The target is an AsnC family transcriptional regulator from Alphaproteobacteria.

Target sequence: MAERVGSSAASCWRRVRALEAGGVLGRTVRLVDRNQVGCPVDVICQVRLKSHEEQLGAAFERFVRHQPNILDCYSMSGDWDYLLRVVAADIADYEQFLMRVLLRHEAVATASSHFALSCVKSDTALPV

Starting minibinder: NEAEQFEQFMYEARAVVKAVLKRAKRKGDDEAVEELEELLEKLENLIEAFEAAMDNASEEEIEEFREEGVEIFDRVFEIAYENR

The two are predicted to dock like this:
Amino acid sequence: MAERVGSSAASCWRRVRALEAGGVLGRTVRLVDRNQVGCPVDVICQVRLKSHEEQLGAAFERFVRHQPNILDCYSMSGDWDYLLRVVAADIADYEQFLMRVLLRHEAVATASSHFALSCVKSDTALPV
Amino acid sequence: NEAEQFEQFMYEARAVVKAVLKRAKRKGDDEAVEELEELLEKLENLIEAFEAAMDNASEEEIEEFREEGVEIFDRVFEIAYENR
Repeated sequence: MAERVGSSAASCWRRVRALEAGGVLGRTVRLVDRNQVGCPVDVICQVRLKSHEEQLGAAFERFVRHQPNILDCYSMSGDWDYLLRVVAADIADYEQFLMRVLLRHEAVATASSHFALSCVKSDTALPV
Repeated sequence: NEAEQFEQFMYEARAVVKAVLKRAKRKGDDEAVEELEELLEKLENLIEAFEAAMDNASEEEIEEFREEGVEIFDRVFEIAYENR
């Protein structure tokens, strides 16, 4: 390979900068191993509300949006109203969240916790 | 109520112990299997004791059950990560 590789690399870098300046490329993020940053507990938590009243659902959804440890929340068909993905530093941390925060919320009747033993696949990129 | 919700938490923990034990057996990890079987027995005894006490236990007694249950489950979860 010719030593002009550095010249070619500089040209590519300049093209990336131009795309960023033009707004074509958005923000770059890094995926983090949850275990390396101290959040190894990963729970699929299903929630049932006390009733199907719109006010309870809206209150619960507002609560969820303000919880940094809740990474996902889906409104569900079937016997459960919501499915949450909750992360925690350890079991004690999760148990405190479950018992003192989630289950004490005015809208929540009960919850079921399913602890992830491993993450087999998790993708954020859409297939094209 | 809070006692019933903690009872449910212990049932979920028992399901995890059983799943982790099954994985440890498939991997032939005899040390993990032995420790997990001891932890499962401890958890089952704790559940039985809690169910016998839950209608009449003081808040302090319930908190002691919660601390013991969390300690058992925390160790199970550590083993699960070592064997993932």

All structures here were modelled, and every effect on binding is a prediction drawn from them, not a measurement.

The first step was E2K/F9D. Binder E2 had formed a salt bridge with target R100, while F9 lay against target Y94, E95 and L98. Predicted binding worsened sharply, and the variant could not be placed reliably. Charge reversal beside an arginine and burial of a carboxylate were both plausible causes.

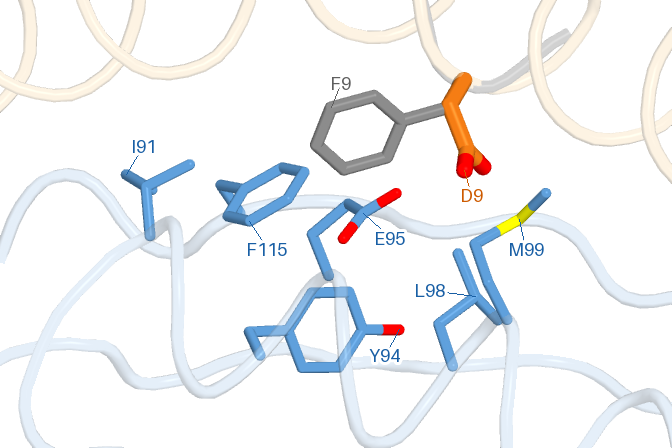
F9D overlaid on the earlier pose near target Y94, E95 and L98, with the old side chain gray, the new orange and target residues blue. Dashes in these pictures mark polar contacts in a single prediction; some don't hold up in repeat predictions, and the text doesn't count them.

V16T/Y81L changed a valine touching target F115 and a tyrosine against target N35 and P40. This binder was predicted to outbind the start and became the parent sequence, the base for further replacements. T16 grazed target F115 and L117, L81 kept P40, and binder D74 gained a hydrogen bond to the target's I91 backbone while nearing its acidic D90. The binder may have settled better, though neither replacement could be credited alone.

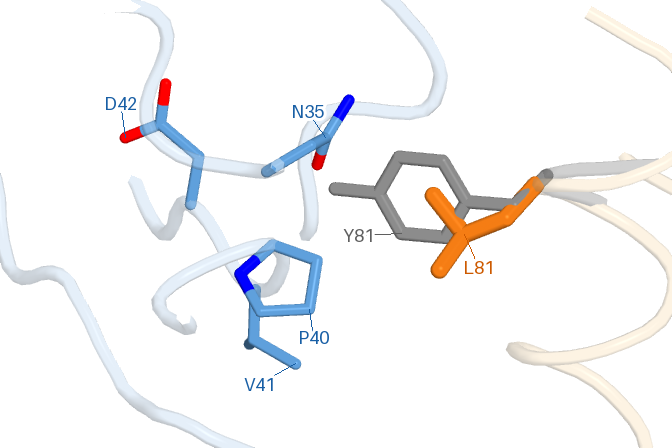
Y81L beside target N35 and P40.

E2A/E12D altered two glutamates: E2, now paired with target R100 and R104, and E12, hydrogen-bonded to target S112 and the S113 backbone. Modelling suggested unchanged binding, so the parent sequence stayed. A2 lost both salt bridges, while D12 kept the backbone bond, perhaps the more important interaction.

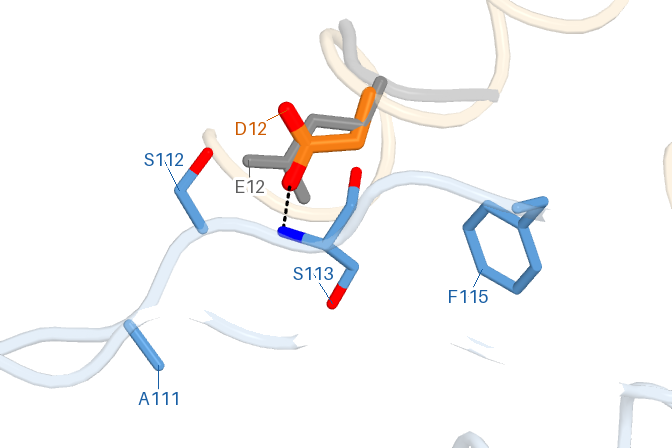
E12D beside target S112 and S113.

E12W/V20L enlarged the glutamate on those serines and a valine on target L117. With both introduced, the binder became far weaker in the prediction. L20 still met L117, and W12 lay along target S112, S113 and H114 without hydrogen bonds, suggesting that bulk could not substitute for polar pairing.

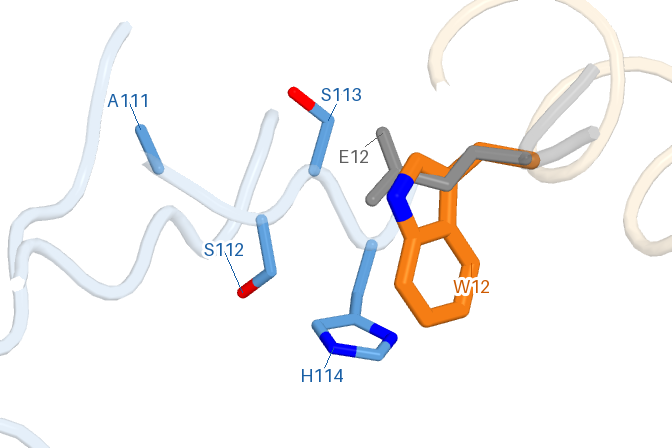
E12W near target S112, S113 and H114.

E2D/E12D shortened the acids facing the target's arginines and serines. The computed verdict was steady binding, and the pair was set aside. D2 retained target R104 and D12 the target S113 backbone, so shorter carboxylates apparently sufficed.

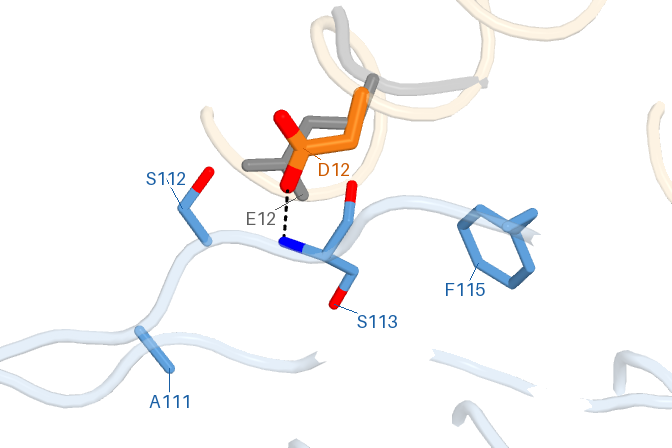
E12D with target A111, S112 and S113.

F6M/R84E replaced a ring grazing target E95 and M99 and a terminal arginine near target R34. The variant was predicted to underperform the parent sequence. M6 remained peripheral, E84 met target S118, and target M99 exchanged binder R66 for F9. Removing a repulsion might have been expected to help, so the contacts left this loss unexplained.

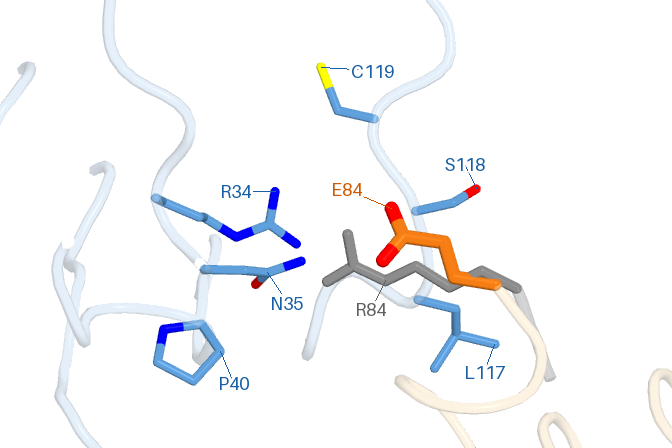
R84E near target R34 and S118.

E2A/L81F changed the acid bridging target R100 and R104 and the leucine on target P40. The calculation pointed to poorer binding. A2 had no stable partner, while F81 stayed on P40. Since E2A had been tolerated alongside E12D, suspicion fell on the larger ring, without proof.

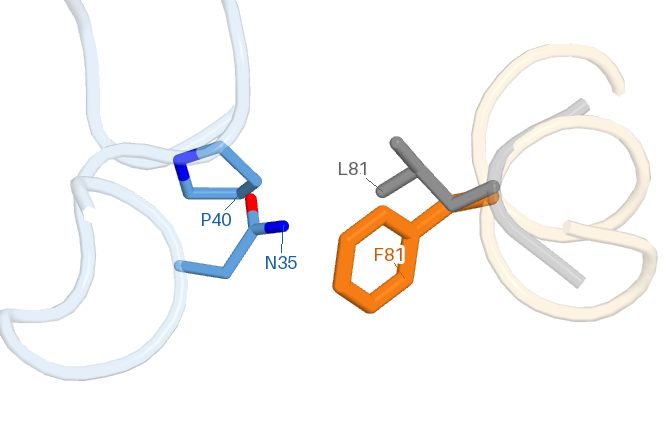
L81F beside target N35 and P40.

E2S/F73L replaced that same acid and a phenylalanine against target I91 and F115. The result was a weaker predicted binder. L73 kept both partners, but S2 found no lasting contact and binder Q5 left target M99. Looser anchoring of the first helix, a smaller side chain at 73, or both could have contributed.

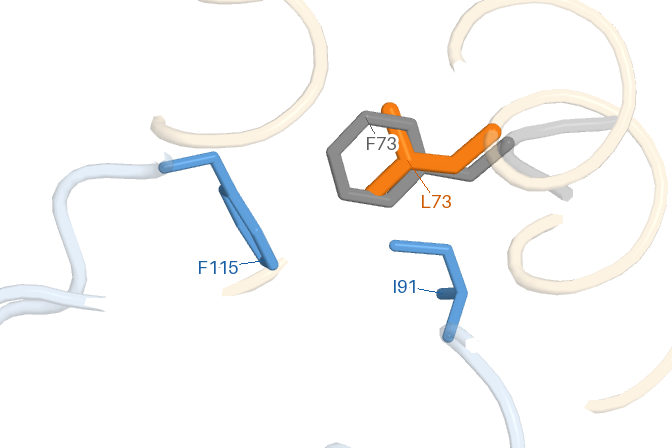
F73L against target I91 and F115.

Q5H/E12D changed a glutamine lying on target M99 and L103 and the glutamate bonded to target S112 and S113. Predicted binding improved, and this became the parent sequence. H5 kept both neighbours and D12 the backbone bond, although binder F9 lost target Y94 and binder D74 its hydrogen bond. E12D had appeared in two neutral pairs, hinting that histidine's flat ring suited the hydrophobic patch, but Q5H was never tested alone.

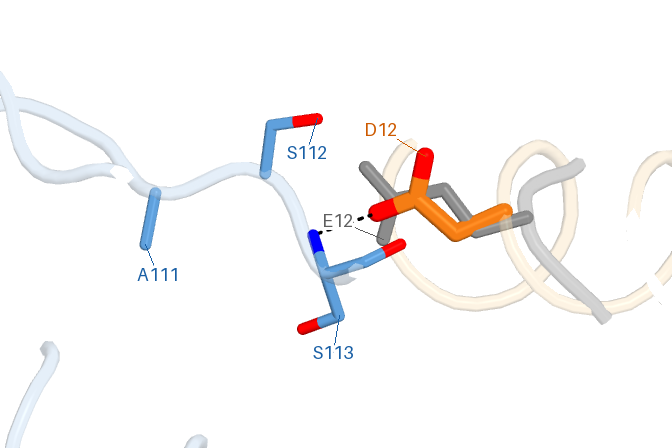
E12D alongside target A111, S112 and S113.

D12L/F73W replaced the aspartate on target S113 and the ring against target I91 and F115. This binder was predicted to fall far short of the parent sequence, and no reliable arrangement emerged. Leucine's side chain cannot hydrogen-bond, and tryptophan may have crowded the interface.

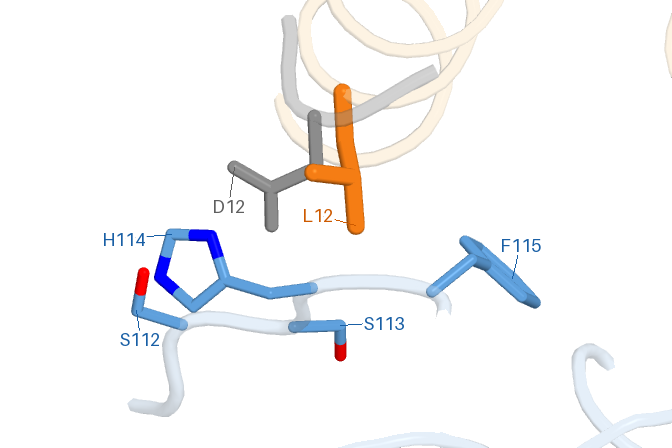
D12L near target S112, S113 and H114.

In F6D/T16N, the phenylalanine had only brushed target E95 and M99, while the threonine rested on target F115. Modelling indicated much poorer binding. N16 gained a hydrogen bond to the F115 backbone, but D6 put negative charge beside E95, a repulsion that may have outweighed it.

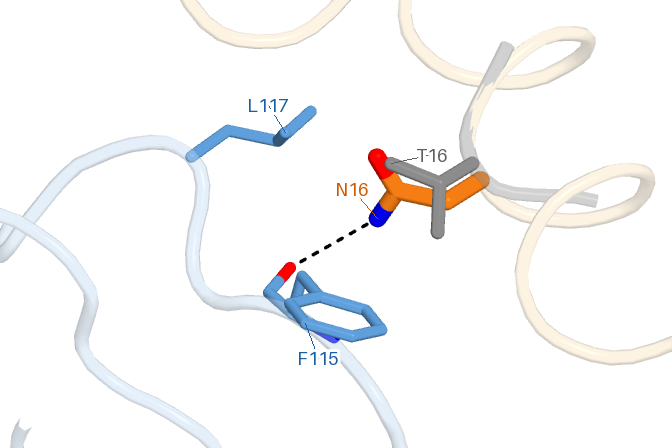
T16N beside target F115 and L117.

D74E/L81I made conservative replacements against target I91 and P40, respectively. The modelled binder became neither tighter nor weaker and was not kept. I81 held P40, and E74 bonded to the backbone of target I91 and A92 but approached target D90, so attraction and repulsion may have cancelled.

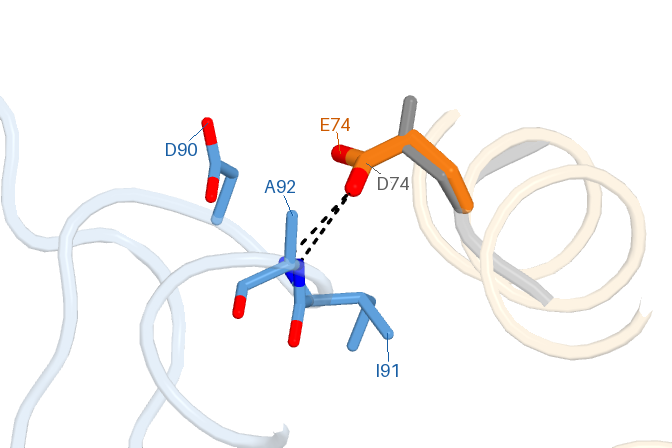
D74E near target D90, I91 and A92.

R66Y/F77I replaced an arginine that paired with target E95 and touched M99, and a ring spanning target V41 and I91. The predicted verdict was worse binding. Y66 kept M99 without the salt bridge, and I77 reached only I91. Either loss could have been responsible.

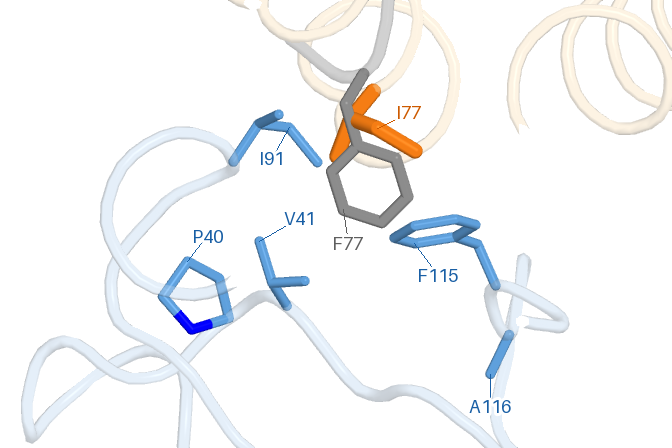
F77I near target V41 and I91.

F6Y/F73V changed the ring skirting target E95 and M99 and the one on target I91 and F115. The variant was expected to bind less well than the parent sequence. Y6 stayed marginal, V73 no longer reached F115, and binder L81 left target P40. Valine was probably too short for this space.

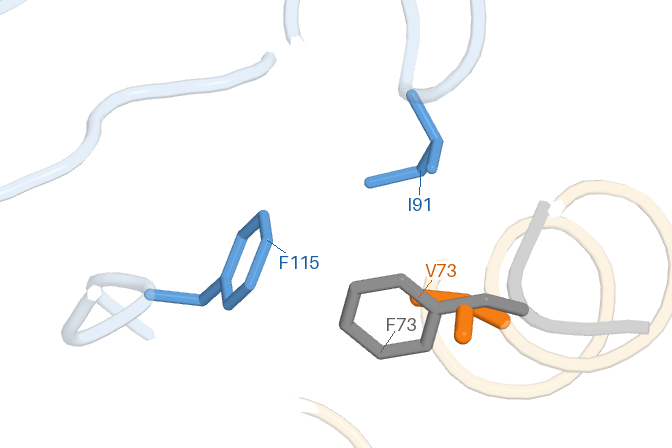
F73V beside target I91 and F115.

H5A/Q8H replaced the histidine on target M99 and L103 and a glutamine brushing target A111 and S112. The calculation suggested poorer binding. H8 only skimmed target T110 and A111, while A5 lost L103, consistent with position 5 needing enough reach to cover both hydrophobic residues.

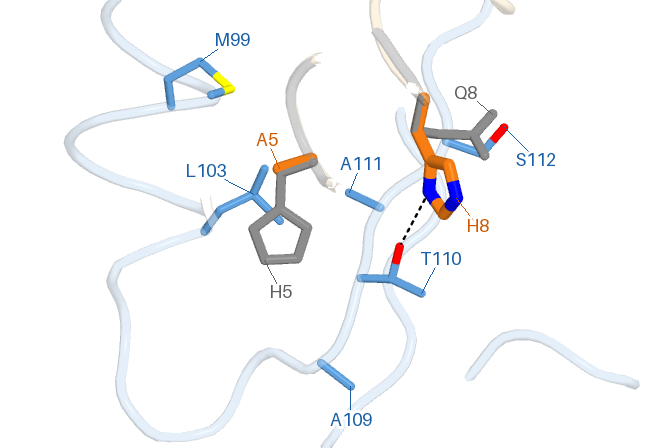
H5A/Q8H with target M99, L103, T110 and A111.

F73L/D74T changed neighbours that both touched target I91, the phenylalanine also meeting target F115. Once they were introduced, predicted affinity was about level, and the parent sequence stood. Those contacts survived, and binder D12 gained a bond to target S112 as binder L81 lost target P40. Leucine therefore seemed acceptable at 73 in some settings.

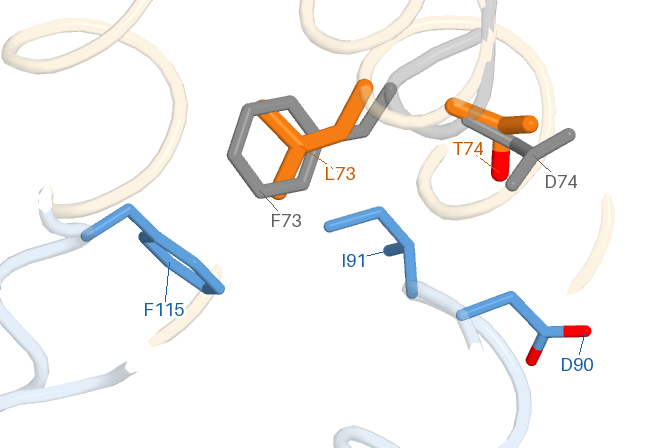
F73L/D74T near target D90, I91 and F115.

V20I/R23Q altered two residues resting on target L117. Computed binding held steady, and neither was carried forward. I20 maintained the contact while Q23 largely withdrew, suggesting some tolerance at this edge.

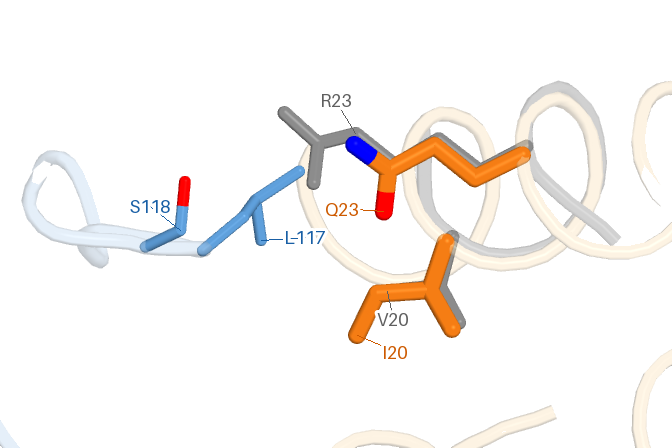
V20I/R23Q beside target L117 and S118.

A19R/R84F changed two residues in glancing contact with target L117, the arginine also brushing target N35 and S118. This binder was predicted to match the parent sequence, which was retained. R19 stayed peripheral, and F84 settled onto L117 as binder R23 left it, possibly an even trade.

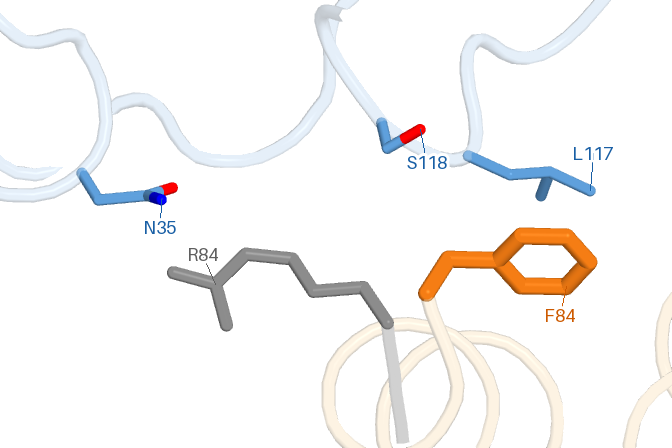
R84F near target N35, L117 and S118.

The best design overall carried Q5H/E12D/V16T/Y81L and was predicted to bind far better than the start.

Final sequence: NEAEHFEQFMYDARATVKAVLKRAKRKGDDEAVEELEELLEKLENLIEAFEAAMDNASEEEIEEFREEGVEIFDRVFEIALENR

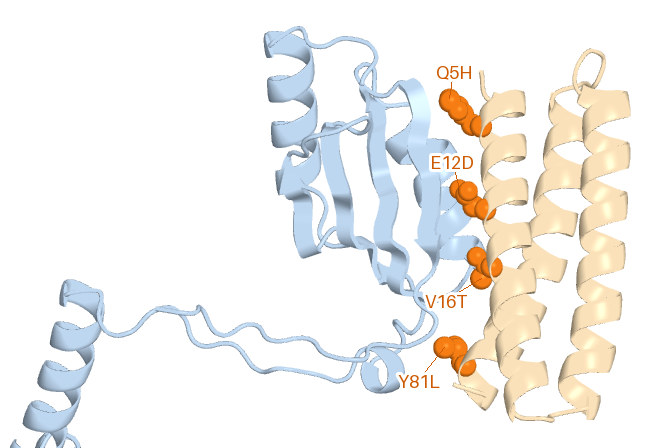
The final complex, target pale blue and binder pale orange, with side chains that differ from the start as orange spheres.

The predictions favored a hydrophobic face built from the binder's first and third helices: F9 against target E95 and L98, and V70, F73 and F77 around target I91, extending to its F115 and V41. Position 73 appeared to need phenylalanine, or sometimes leucine. Around this core they favored histidine at 5 across target M99 and L103, an acid at 12 bonding to the target S113 backbone, a small residue at 16 on target F115, arginine at 66 against target E95, and leucine or isoleucine at 81 on target P40.

Because replacements came in pairs, the things to avoid remained inferences: acids at binder positions 6 and 9 near target E95, hydrophobic residues at 12, tryptophan at 73, and side chains at 5, 73 or 77 too short to reach both of their target partners.